# Nanobody mutations at the surface of a Microviridae nonstructural protein

The surface that this nanobody covered, on a nonstructural protein from unclassified Microviridae, ran from the face of a helix across a hydrophobic strand to a patch of acidic side chains. All structures and binding outcomes described here came from computational predictions, and none was measured.

Target sequence: MEPQRKGIYAVRDLVADYILSGLIMENTDAPAIRAFHDALANPQSMLAQHPKDYVLLDLGEINLDTGVIIGATPIIIATGSSWLEQKERAEL

Starting nanobody: QVQLQESGGGSVQPGGSLTLSCAASGYTEYTAFMGWFRQAPGKENEGVAAINIHTGETTYADSVKGRFTISRDNAKDTVYLRMNSLKPEDTAIYYCASISRITRRGWEADYWGQGTQVTVSS

Predicted starting complex, target first:
């Protein structure tokens, strides 16, 4: 029986040089990136004020059966800069 | 629903080179990594190379480091695998994949192409 695991993700503010409060738990990168993109696109969110200042990190995973968290060297899996570039290309 | 089409496979002599291409279409905006896997006869699939489409960072299996180069065409949603100094042990079906997550346990893929054969023999 395969253990139930989720990825642990967070947003890093590149200007302040720290990780914002609030972790994101998703099974794979795609829904985490969607949540990040939704925040970048929402004018009510602080990410929308300066999208290029933010990146989304994969920090590791949690085993939902045991509660054990395994961290790793953070991996950038999406950037606000790339989101802006994709948005501008879609508008052409 | 990501669709992936590989091309560029074939037969070469040891020491030769090939470049594989993978055209991606569909819903790719939430993909962080694209990459290549291979399966040799009687072996399990193994990840070969991956590229982060947001940062450009690349990752390679130890067996291909220094010989293979993964790259991406920013304008066309196309990923390339340039394979140099090919060896008989590189003989495999090569699959393009959208990688759903890279973990310490391995690379997980959501969508796969149909595969393209690479054969390296005298």
């Amino acid at each position: 029986m395969e253990p139930q695991r989720k990825g642990i993700y967070a947003v890093r503010d590149l200007v302040a040089d720290y990780i914002l409060s609030g972790l994101i738990m998703e099974n794979t990168d795609a829904p985490a990136i969607r949540a990040f993109h939704d925040a970048l696109a929402n004018p009510q969110s602080m990410l929308a004020q300066h999208p290029k200042d933010y990146v989304l990190l994969d920090l590791g995973e949690i085993n939902l059966d045991t509660g054990v968290i395994i961290g790793a060297t953070p991996i950038i899996i999406a950037t606000g800069s790339s989101w802006l570039e994709q948005k501008e290309r879609a508008e052409l | 629903q990501v669709q992936l089409q590989e091309s560029g496979g074939g037969s070469v002599q040891p020491g030769g080179s090939l470049t594989l291409s993978c055209a991606a279409s569909g819903y790719t905006e939430y993909t962080a990594f694209m990459g290549w896997f291979r399966q040799a006869p009687g072996k399990e699939n193994e990840g070969v190379a991956a590229i982060n489409i947001h940062t450009g960072e690349t990752t390679y299996a130890d067996s291909v480091k220094g010989r293979f180069t993964i790259s991406r065409d920013n304008a066309k949603d196309t990923v390339y695998l340039r394979m140099n100094s090919l060896k008989p042990e590189d003989t495999a079906i090569y699959y393009c994949a959208s990688i759903s997550r890279i973990t310490r346990r391995g690379w997980e893929a959501d969508y796969w192409g149909q595969g393209t054969q690479v054969t390296v023999s005298s």

Numbering is sequential along each chain and follows no antibody scheme. In the starting model, CDR1 lay against the target helix from Ala30 to His37, CDR2 met the target strand from Ile76 to Ala78, and CDR3 reached the target's Thr28, Asp29, Asp58 and Glu61. A script chose the mutations, all of them in the nanobody. Each variant was built on and compared with the working design, meaning the best-ranked sequence up to that point.

Variant 1. The mutations were p.Tyr30Met/p.Asn52Asp/p.Thr55Ser. In CDR1, Tyr30 had rested against target Ala30, Ile33, Arg34 and His37. In CDR2, Asn52 had hydrogen-bonded to the backbone of target Ile76, and Thr55 had leaned on the same residue. What the combination did, in the prediction, was reduce binding sharply. No reliable pose emerged, and the starting design was kept. Loss of the aromatic ring or of the asparagine's hydrogen-bond donor could have been responsible, but the effects could not be separated.

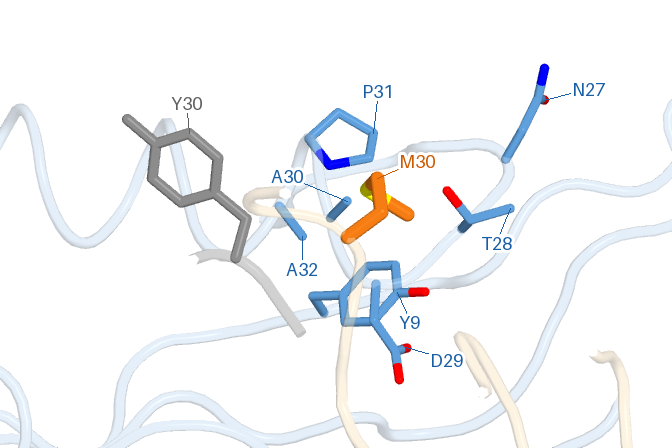
The p.Tyr30Met site, overlaid on the earlier pose, with the old side chain in gray, the new one in orange, and target Tyr9 and Asn27 through Ala32 in blue. Here and below, any dashes link polar atoms that lie close in one sampled model; only those that persist from model to model count as bonds in the text.

Variant 2. In p.Tyr30Ser/p.Arg104Asp, serine replaced the tyrosine on the target helix, and aspartate replaced a CDR3 arginine that had only grazed target Gly71 and Ala72. The pair was predicted to be unfavorable for binding and was dropped. The nanobody could not be placed with confidence. Serine would cover little of the helix, and a new negative charge may have suited the acidic patch poorly.

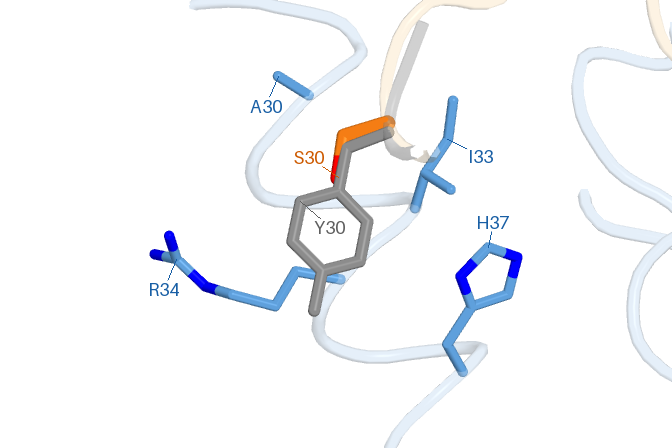
The p.Tyr30Ser site beside target Ala30, Ile33, Arg34 and His37.

Variant 3. The single mutation p.Ile102Arg changed a CDR3 residue that had made marginal contact with target Asp58. The computed binding outlook was likely neutral, so the starting design remained in use. The arginine also only brushed Asp58. Opposite charges can form a salt bridge, but none appeared here, which may explain why so little changed.

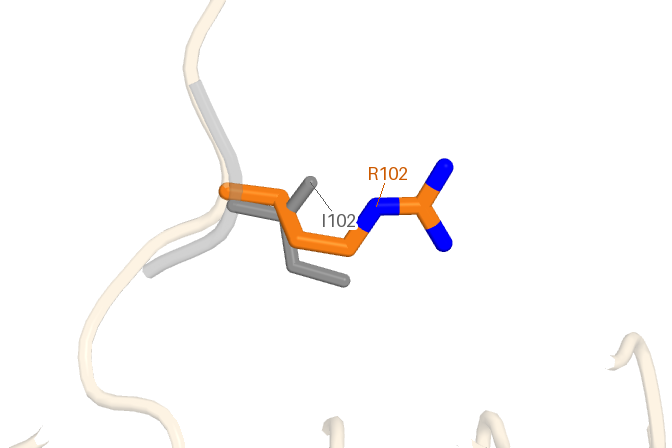
The p.Ile102Arg site, with no target residue near enough to be drawn.

Variant 4. The mutation p.His54Ile altered CDR2, where histidine had lain against target Ile77, Ala78 and Ser82 and hydrogen-bonded to both Ser82 and the Ile77 backbone. Once it was made, the predicted interaction with the target was strengthened, and this became the working design. Isoleucine sat against target Ala78 and made neither hydrogen bond. Elsewhere, binder Phe33 gained contact with target Ile75, while binder Arg101 came away from target Asp29. A branched nonpolar side chain perhaps suited the hydrophobic strand better, since hydrogen bonds near solvent often contribute little.

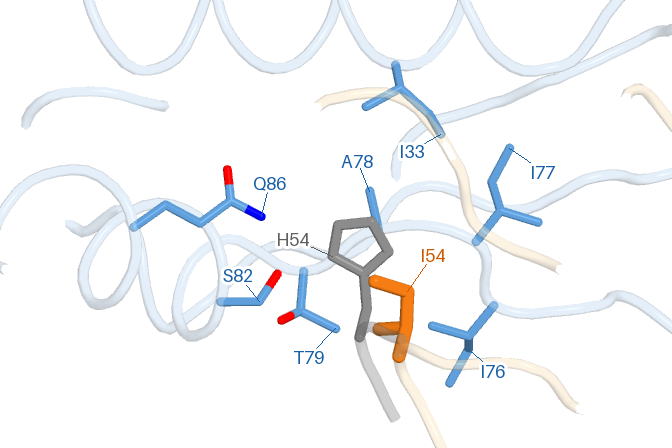
The p.His54Ile site with target Ile33, Ile76 through Thr79, Ser82 and Gln86.

Variant 5. The set p.Tyr30Lys/p.Ile54Met/p.Arg101Gln involved all three CDRs. Binder Tyr30 had covered the target helix, and binder Ile54 had touched target Ala78. Binder Arg101 had formed salt bridges with target Asp58 and Glu61, plus hydrogen bonds to target Tyr9 and the Gly60 backbone. When the set was modeled, the complex was greatly destabilized, and it was discarded. There was no dependable pose to inspect. Glutamine cannot form salt bridges, and lysine would bring a positive charge near target Arg34, so either may have contributed.

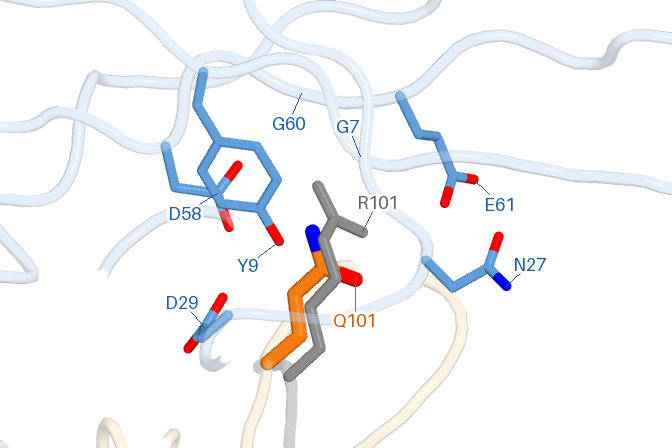
The p.Arg101Gln site, overlaid on the earlier pose, among target residues including Tyr9, Asp58, Gly60 and Glu61.

Variant 6. The mutations were p.Thr31Ile/p.Ile54His/p.Arg104Pro. The threonine had skimmed target Ile33, the isoleucine had met target Ala78, and the arginine by now lay against target Ile70. For this variant, predicted binding probably persisted unchanged, and the working design stayed as it was. Binder His54 recovered its original contacts, binder Pro104 settled against target Glu61, and binder Arg101 again touched target Asp29. Because the histidine reversed a favorable mutation, the other two may together have made up the difference.

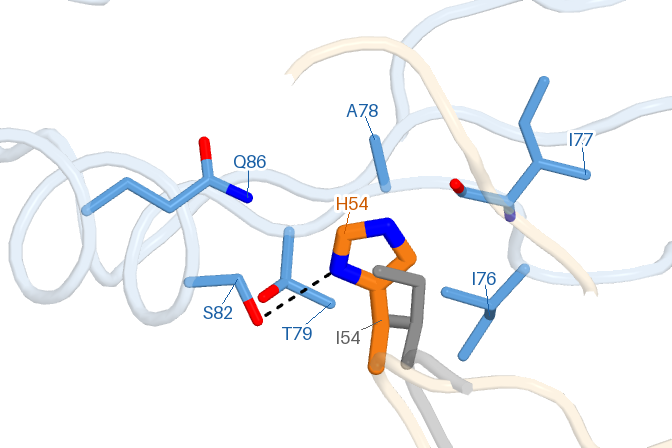
The p.Ile54His site with target Ile76 through Thr79, Ser82 and Gln86.

Variant 7. In p.Tyr30Asp/p.Ala32Thr/p.Ile102Val, the residues replaced were the helix-covering tyrosine, an alanine tucked against target Ile77, and the isoleucine at the fringe of target Asp58. Their net effect was to cut predicted binding severely, and none was retained. The model gave no trustworthy placement. A short, charged aspartate seemed a poor substitute for a ring lying on target Ile33, and threonine may have crowded the alanine's site.

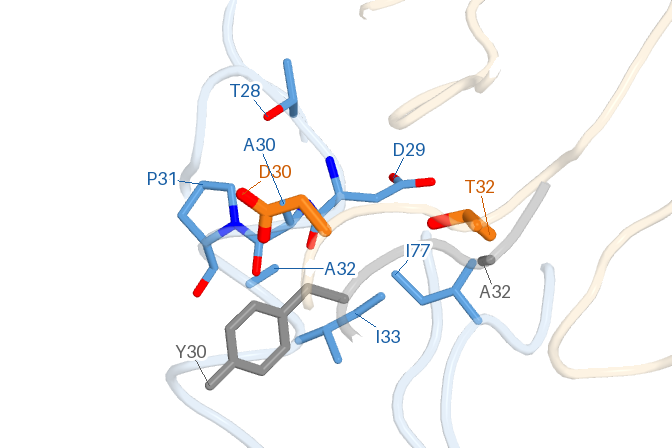
The p.Tyr30Asp/p.Ala32Thr sites, overlaid on the earlier pose, with target Thr28 through Ile33 and Ile77.

Variant 8. This variant carried p.Glu29Pro/p.Phe33Gln/p.Arg101Gly. The glutamate had lightly touched target His37 and Gln86, the phenylalanine had rested on target Ile75 and Ile77, and the arginine had engaged the acidic patch. The combination was computed to be highly unfavorable for binding and was set aside. Its pose was uncertain. Removing the whole arginine side chain was a plausible cause, although proline could also have distorted CDR1.

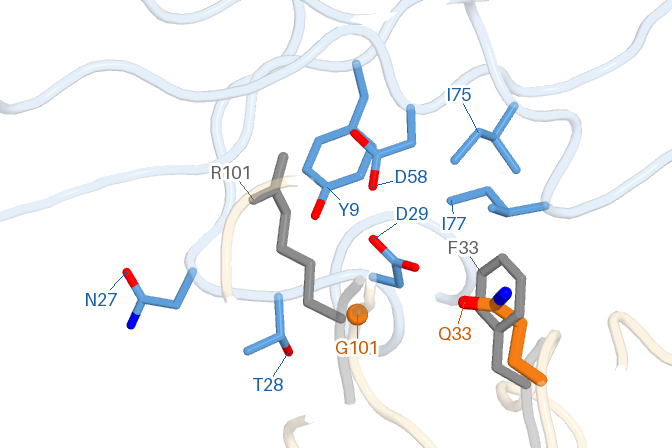
The p.Phe33Gln/p.Arg101Gly sites with target Tyr9, Asn27 through Asp29, Asp58, Ile75 and Ile77.

Variant 9. The mutations were p.Ile53Leu/p.Ile102Arg/p.Arg104Pro. The first position had made no consistent target contact, the second had grazed target Asp58, and the third had lain against target Ile70. The predicted binding outlook was likely positive, and all three entered the working design. Binder Leu53 still had no regular partner, and binder Arg102 remained at the edge of target Asp58. Binder Pro104, however, touched both target Glu61 and Ile70, and binder Arg101 gained contact with target Gly7. Proline may have stiffened CDR3 in a useful shape, which would also fit variant 6, but it was never tested alone.

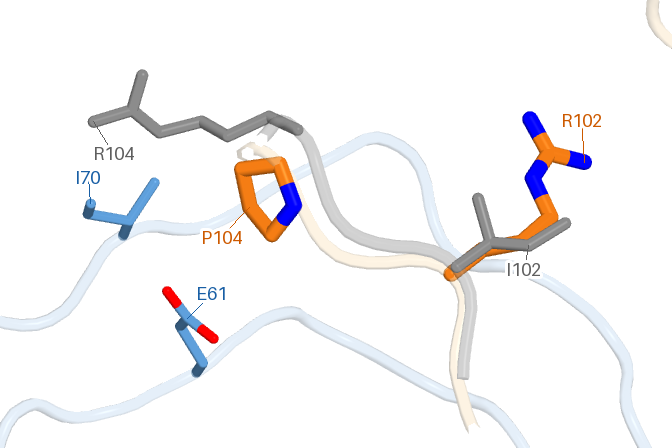
The p.Ile102Arg/p.Arg104Pro sites with target Glu61 and Ile70.

Variant 10. The single mutation p.Arg105Tyr replaced a CDR3 arginine that had formed a salt bridge with target Glu61 while pressing against the like-charged target Arg5. With this mutation made, the modeled interaction was undermined, so arginine stayed. Tyrosine made only glancing contact with target Arg5, Glu61 and Ile70, and binder Arg101 lost its hydrogen bond to target Tyr9. The salt bridge was apparently worth more than any relief from charge repulsion.

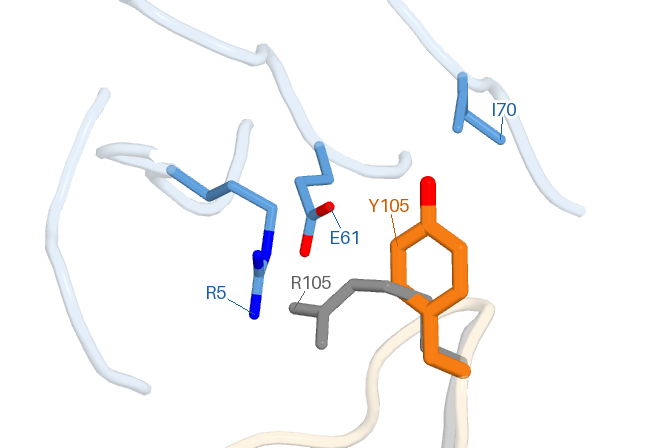
The p.Arg105Tyr site with target Arg5, Glu61 and Ile70.

Variant 11. In p.Ala32Phe/p.Pro104Tyr, aromatic residues replaced the alanine on target Ile77 and the proline on target Glu61 and Ile70. When the pair was modeled, the complex was strongly destabilized, and neither mutation was kept. No pose could be assigned confidently. Phenylalanine may have been too large for its site, and losing proline may have loosened CDR3.

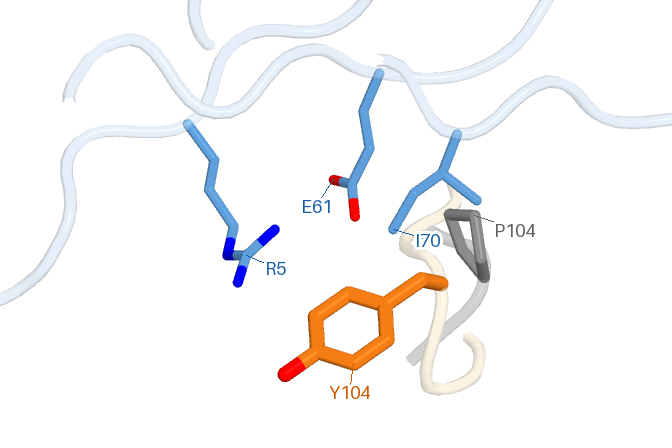
The p.Pro104Tyr site with target Arg5, Glu61 and Ile70.

Variant 12. The mutations were p.Glu29Gln/p.Phe33His/p.Ser100Ala. The glutamate had brushed target Ile33, His37 and Gln86, and the phenylalanine had leaned on target Ile75. The serine had sat against target Thr28, with a backbone-to-backbone hydrogen bond to target Asp29. For this variant, modeled binding probably improved, and it became the working design. Binder Gln29 and Ala100 kept their predecessors' contacts, while binder His33 only skimmed target Asp29, Ile75 and Ile77. Binder Arg101 gained a hydrogen bond to the backbone of target Asn27 and gave up its bonds to target Tyr9, Asp58 and Gly60. These contacts did not readily explain the gain.

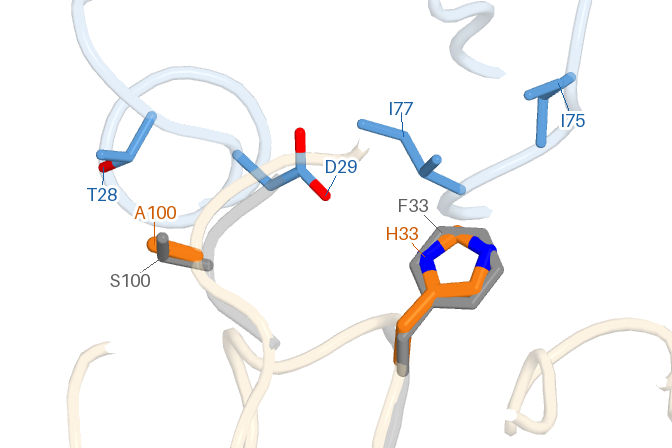
The p.Phe33His/p.Ser100Ala sites with target Thr28, Asp29, Ile75 and Ile77.

Variant 13. This variant combined p.Ala32Leu/p.Arg101His/p.Arg105Lys. The alanine had touched target Ile77, and both arginines had paired with target Glu61. Binder Arg101 had also contacted target Gly7, Asn27 and Thr28, and binder Arg105 had lain beside target Arg5. What the set did, basically, was reduce predicted binding by a wide margin, and it was dropped. The bound arrangement was unresolved. Histidine is shorter than arginine and mostly uncharged, so it probably could not hold the salt bridge, though the bulkier leucine or the lysine may have shared the blame.

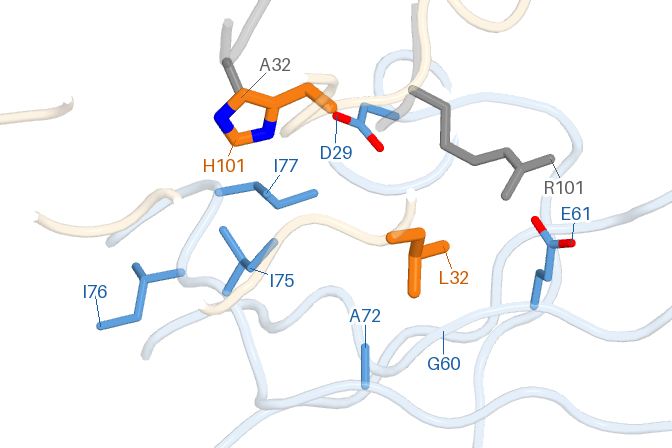
The p.Ala32Leu/p.Arg101His sites with target Asp29, Gly60, Glu61, Ala72 and Ile75 through Ile77.

Variant 14. The mutations p.Ala32Ser/p.Asn52Ser/p.Ile54Leu all faced the hydrophobic strand. The alanine had met target Ile77, the asparagine had bonded to the backbone of target Ile76, and the isoleucine had covered target Ile77 and Ala78. Together they were predicted to be very unfavorable for binding and were not adopted. Binder Ser32 and Leu54 kept the same partners, but Ser52 made no lasting contact, and binder Thr55 lost its hold on target Ile76. Serine may have been too short to reach the target backbone, although that mutation was not isolated.

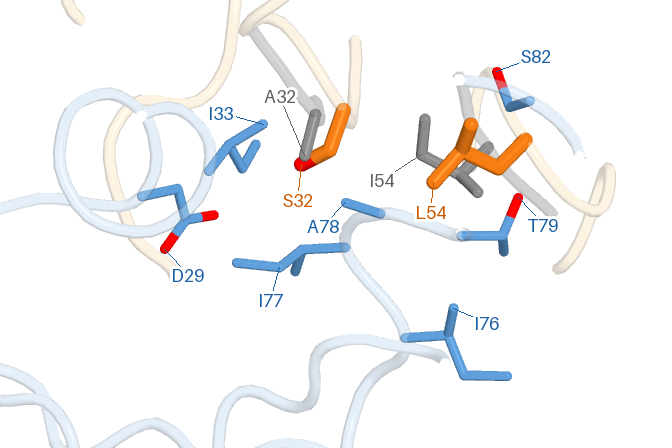
The p.Ala32Ser/p.Ile54Leu sites with target Asp29, Ile33, Ile76 through Thr79 and Ser82.

Variant 15. In p.Ile54Trp/p.Ala100Met, larger residues replaced the isoleucine on target Ile77 and Ala78 and the alanine on target Thr28 and Asp29. The computed binding outlook was likely negative, and markedly so, leaving the working design unchanged. Tryptophan hydrogen-bonded to the backbone of target Ile77 and touched target Ala78 and Ser82, while methionine kept the alanine's contacts. Binder Arg101 left the backbone of target Asn27 and regained its bonds to target Tyr9, Asp58 and Gly60. The contacts offered no clear explanation, though the added bulk may have strained the fit.

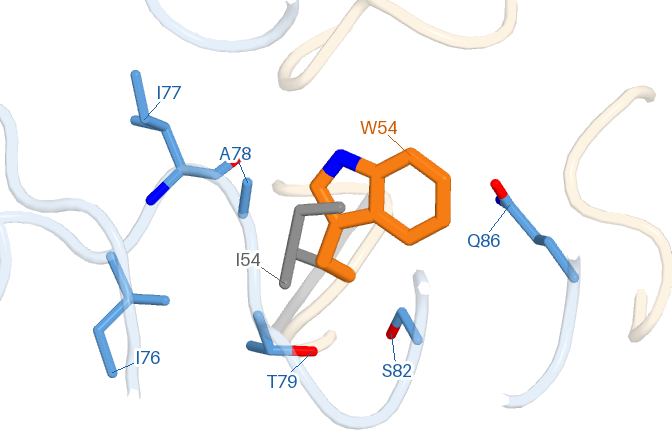
The p.Ile54Trp site with target Ile76 through Thr79, Ser82 and Gln86.

Variant 16. The pair p.Thr31Ile/p.His33Ile lay in CDR1. The threonine by then had no regular target contact, and the histidine had been at the margins of target Asp29, Ile75 and Ile77. Once both were made, the predicted interaction was strengthened, and they were carried forward. Binder Ile31 made no consistent contact and binder Ile33 only grazed target Ile75, but binder Trp107 now rested on that same target residue. The benefit may therefore have been indirect, arising from how CDR1 and CDR3 fitted together.

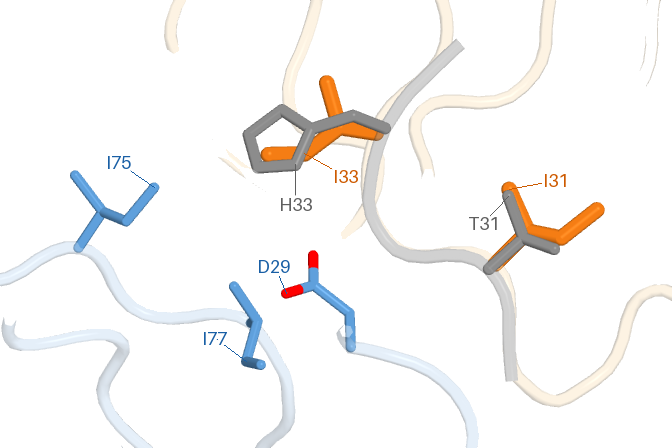
The p.Thr31Ile/p.His33Ile sites with target Asp29, Ile75 and Ile77.

Variant 17. The mutations were p.Tyr30Val/p.Ala100Leu/p.Arg102Leu. The tyrosine had still covered the target helix, and the alanine had adjoined target Thr28 and Asp29. The arginine had by now acquired a salt bridge with target Asp58, hydrogen bonds to the backbones of target Asp58 and Thr73, and contact with target Ile75. For this variant, modeled binding probably deteriorated a great deal, and it was discarded. No convincing pose was found. Leucine could not reproduce the arginine's polar bonds, nor valine the breadth of the ring, and extra bulk at position 100 may have added to the cost.

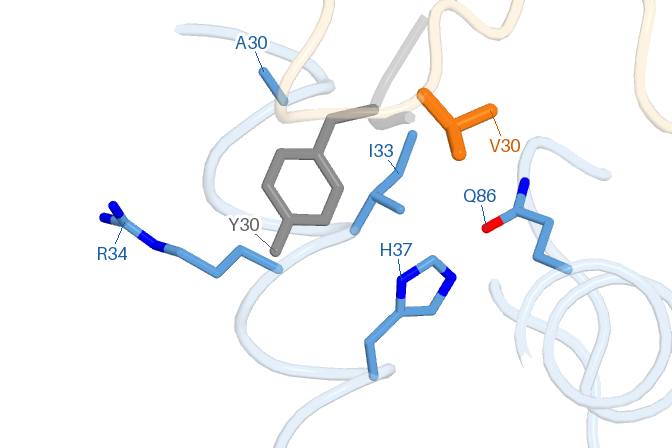
The p.Tyr30Val site, overlaid on the earlier pose, with target Ala30, Ile33, Arg34, His37 and Gln86.

The best design overall was variant 16, which built on variants 4, 9 and 12. Its interface was confidently modeled, and its predicted binding was far better than that of the starting nanobody. Relative to the start, it carried p.Glu29Gln/p.Thr31Ile/p.Phe33Ile/p.Ile53Leu/p.His54Ile/p.Ser100Ala/p.Ile102Arg/p.Arg104Pro.

Final nanobody: QVQLQESGGGSVQPGGSLTLSCAASGYTQYIAIMGWFRQAPGKENEGVAAINLITGETTYADSVKGRFTISRDNAKDTVYLRMNSLKPEDTAIYYCASIARRTPRGWEADYWGQGTQVTVSS

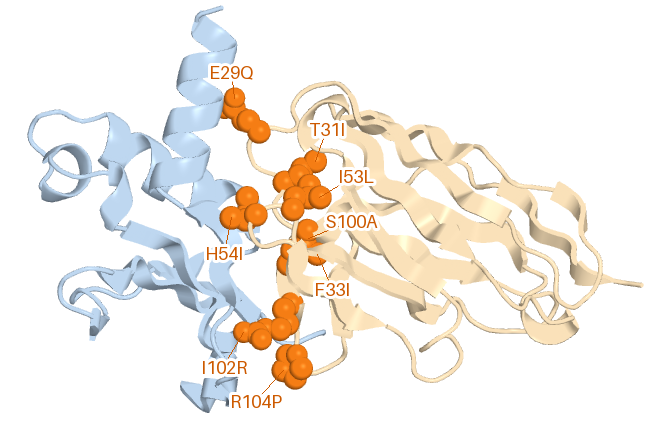
The whole final complex, with the target in pale blue, the nanobody in pale orange, and side chains that differ from the start as orange spheres.

Against the target helix, the predictions favored a broad aromatic side chain, binder Tyr30. Along the hydrophobic strand they favored a small residue at binder position 32, an asparagine at 52 able to reach the backbone of target Ile76, threonine at 55, and isoleucine at 54, with binder Trp107 resting on target Ile75. Every variant that replaced binder Tyr30, Ala32 or Asn52 ranked lower, although each also carried other mutations.

In CDR3, the predictions favored a small residue at 100 whose backbone paired with target Asp29, proline at 104, and arginines at 101, 102 and 105 facing target Asp58 and Glu61. Single mutations directly supported only binder Ile54 and Arg105, and Arg102 was neutral when first tried alone, so the other preferences remain inferences. On that evidence, the predictions argued against removing the ring at binder position 30, adding bulk at 32 or 100, shortening residue 52, or taking arginines away from the acidic patch.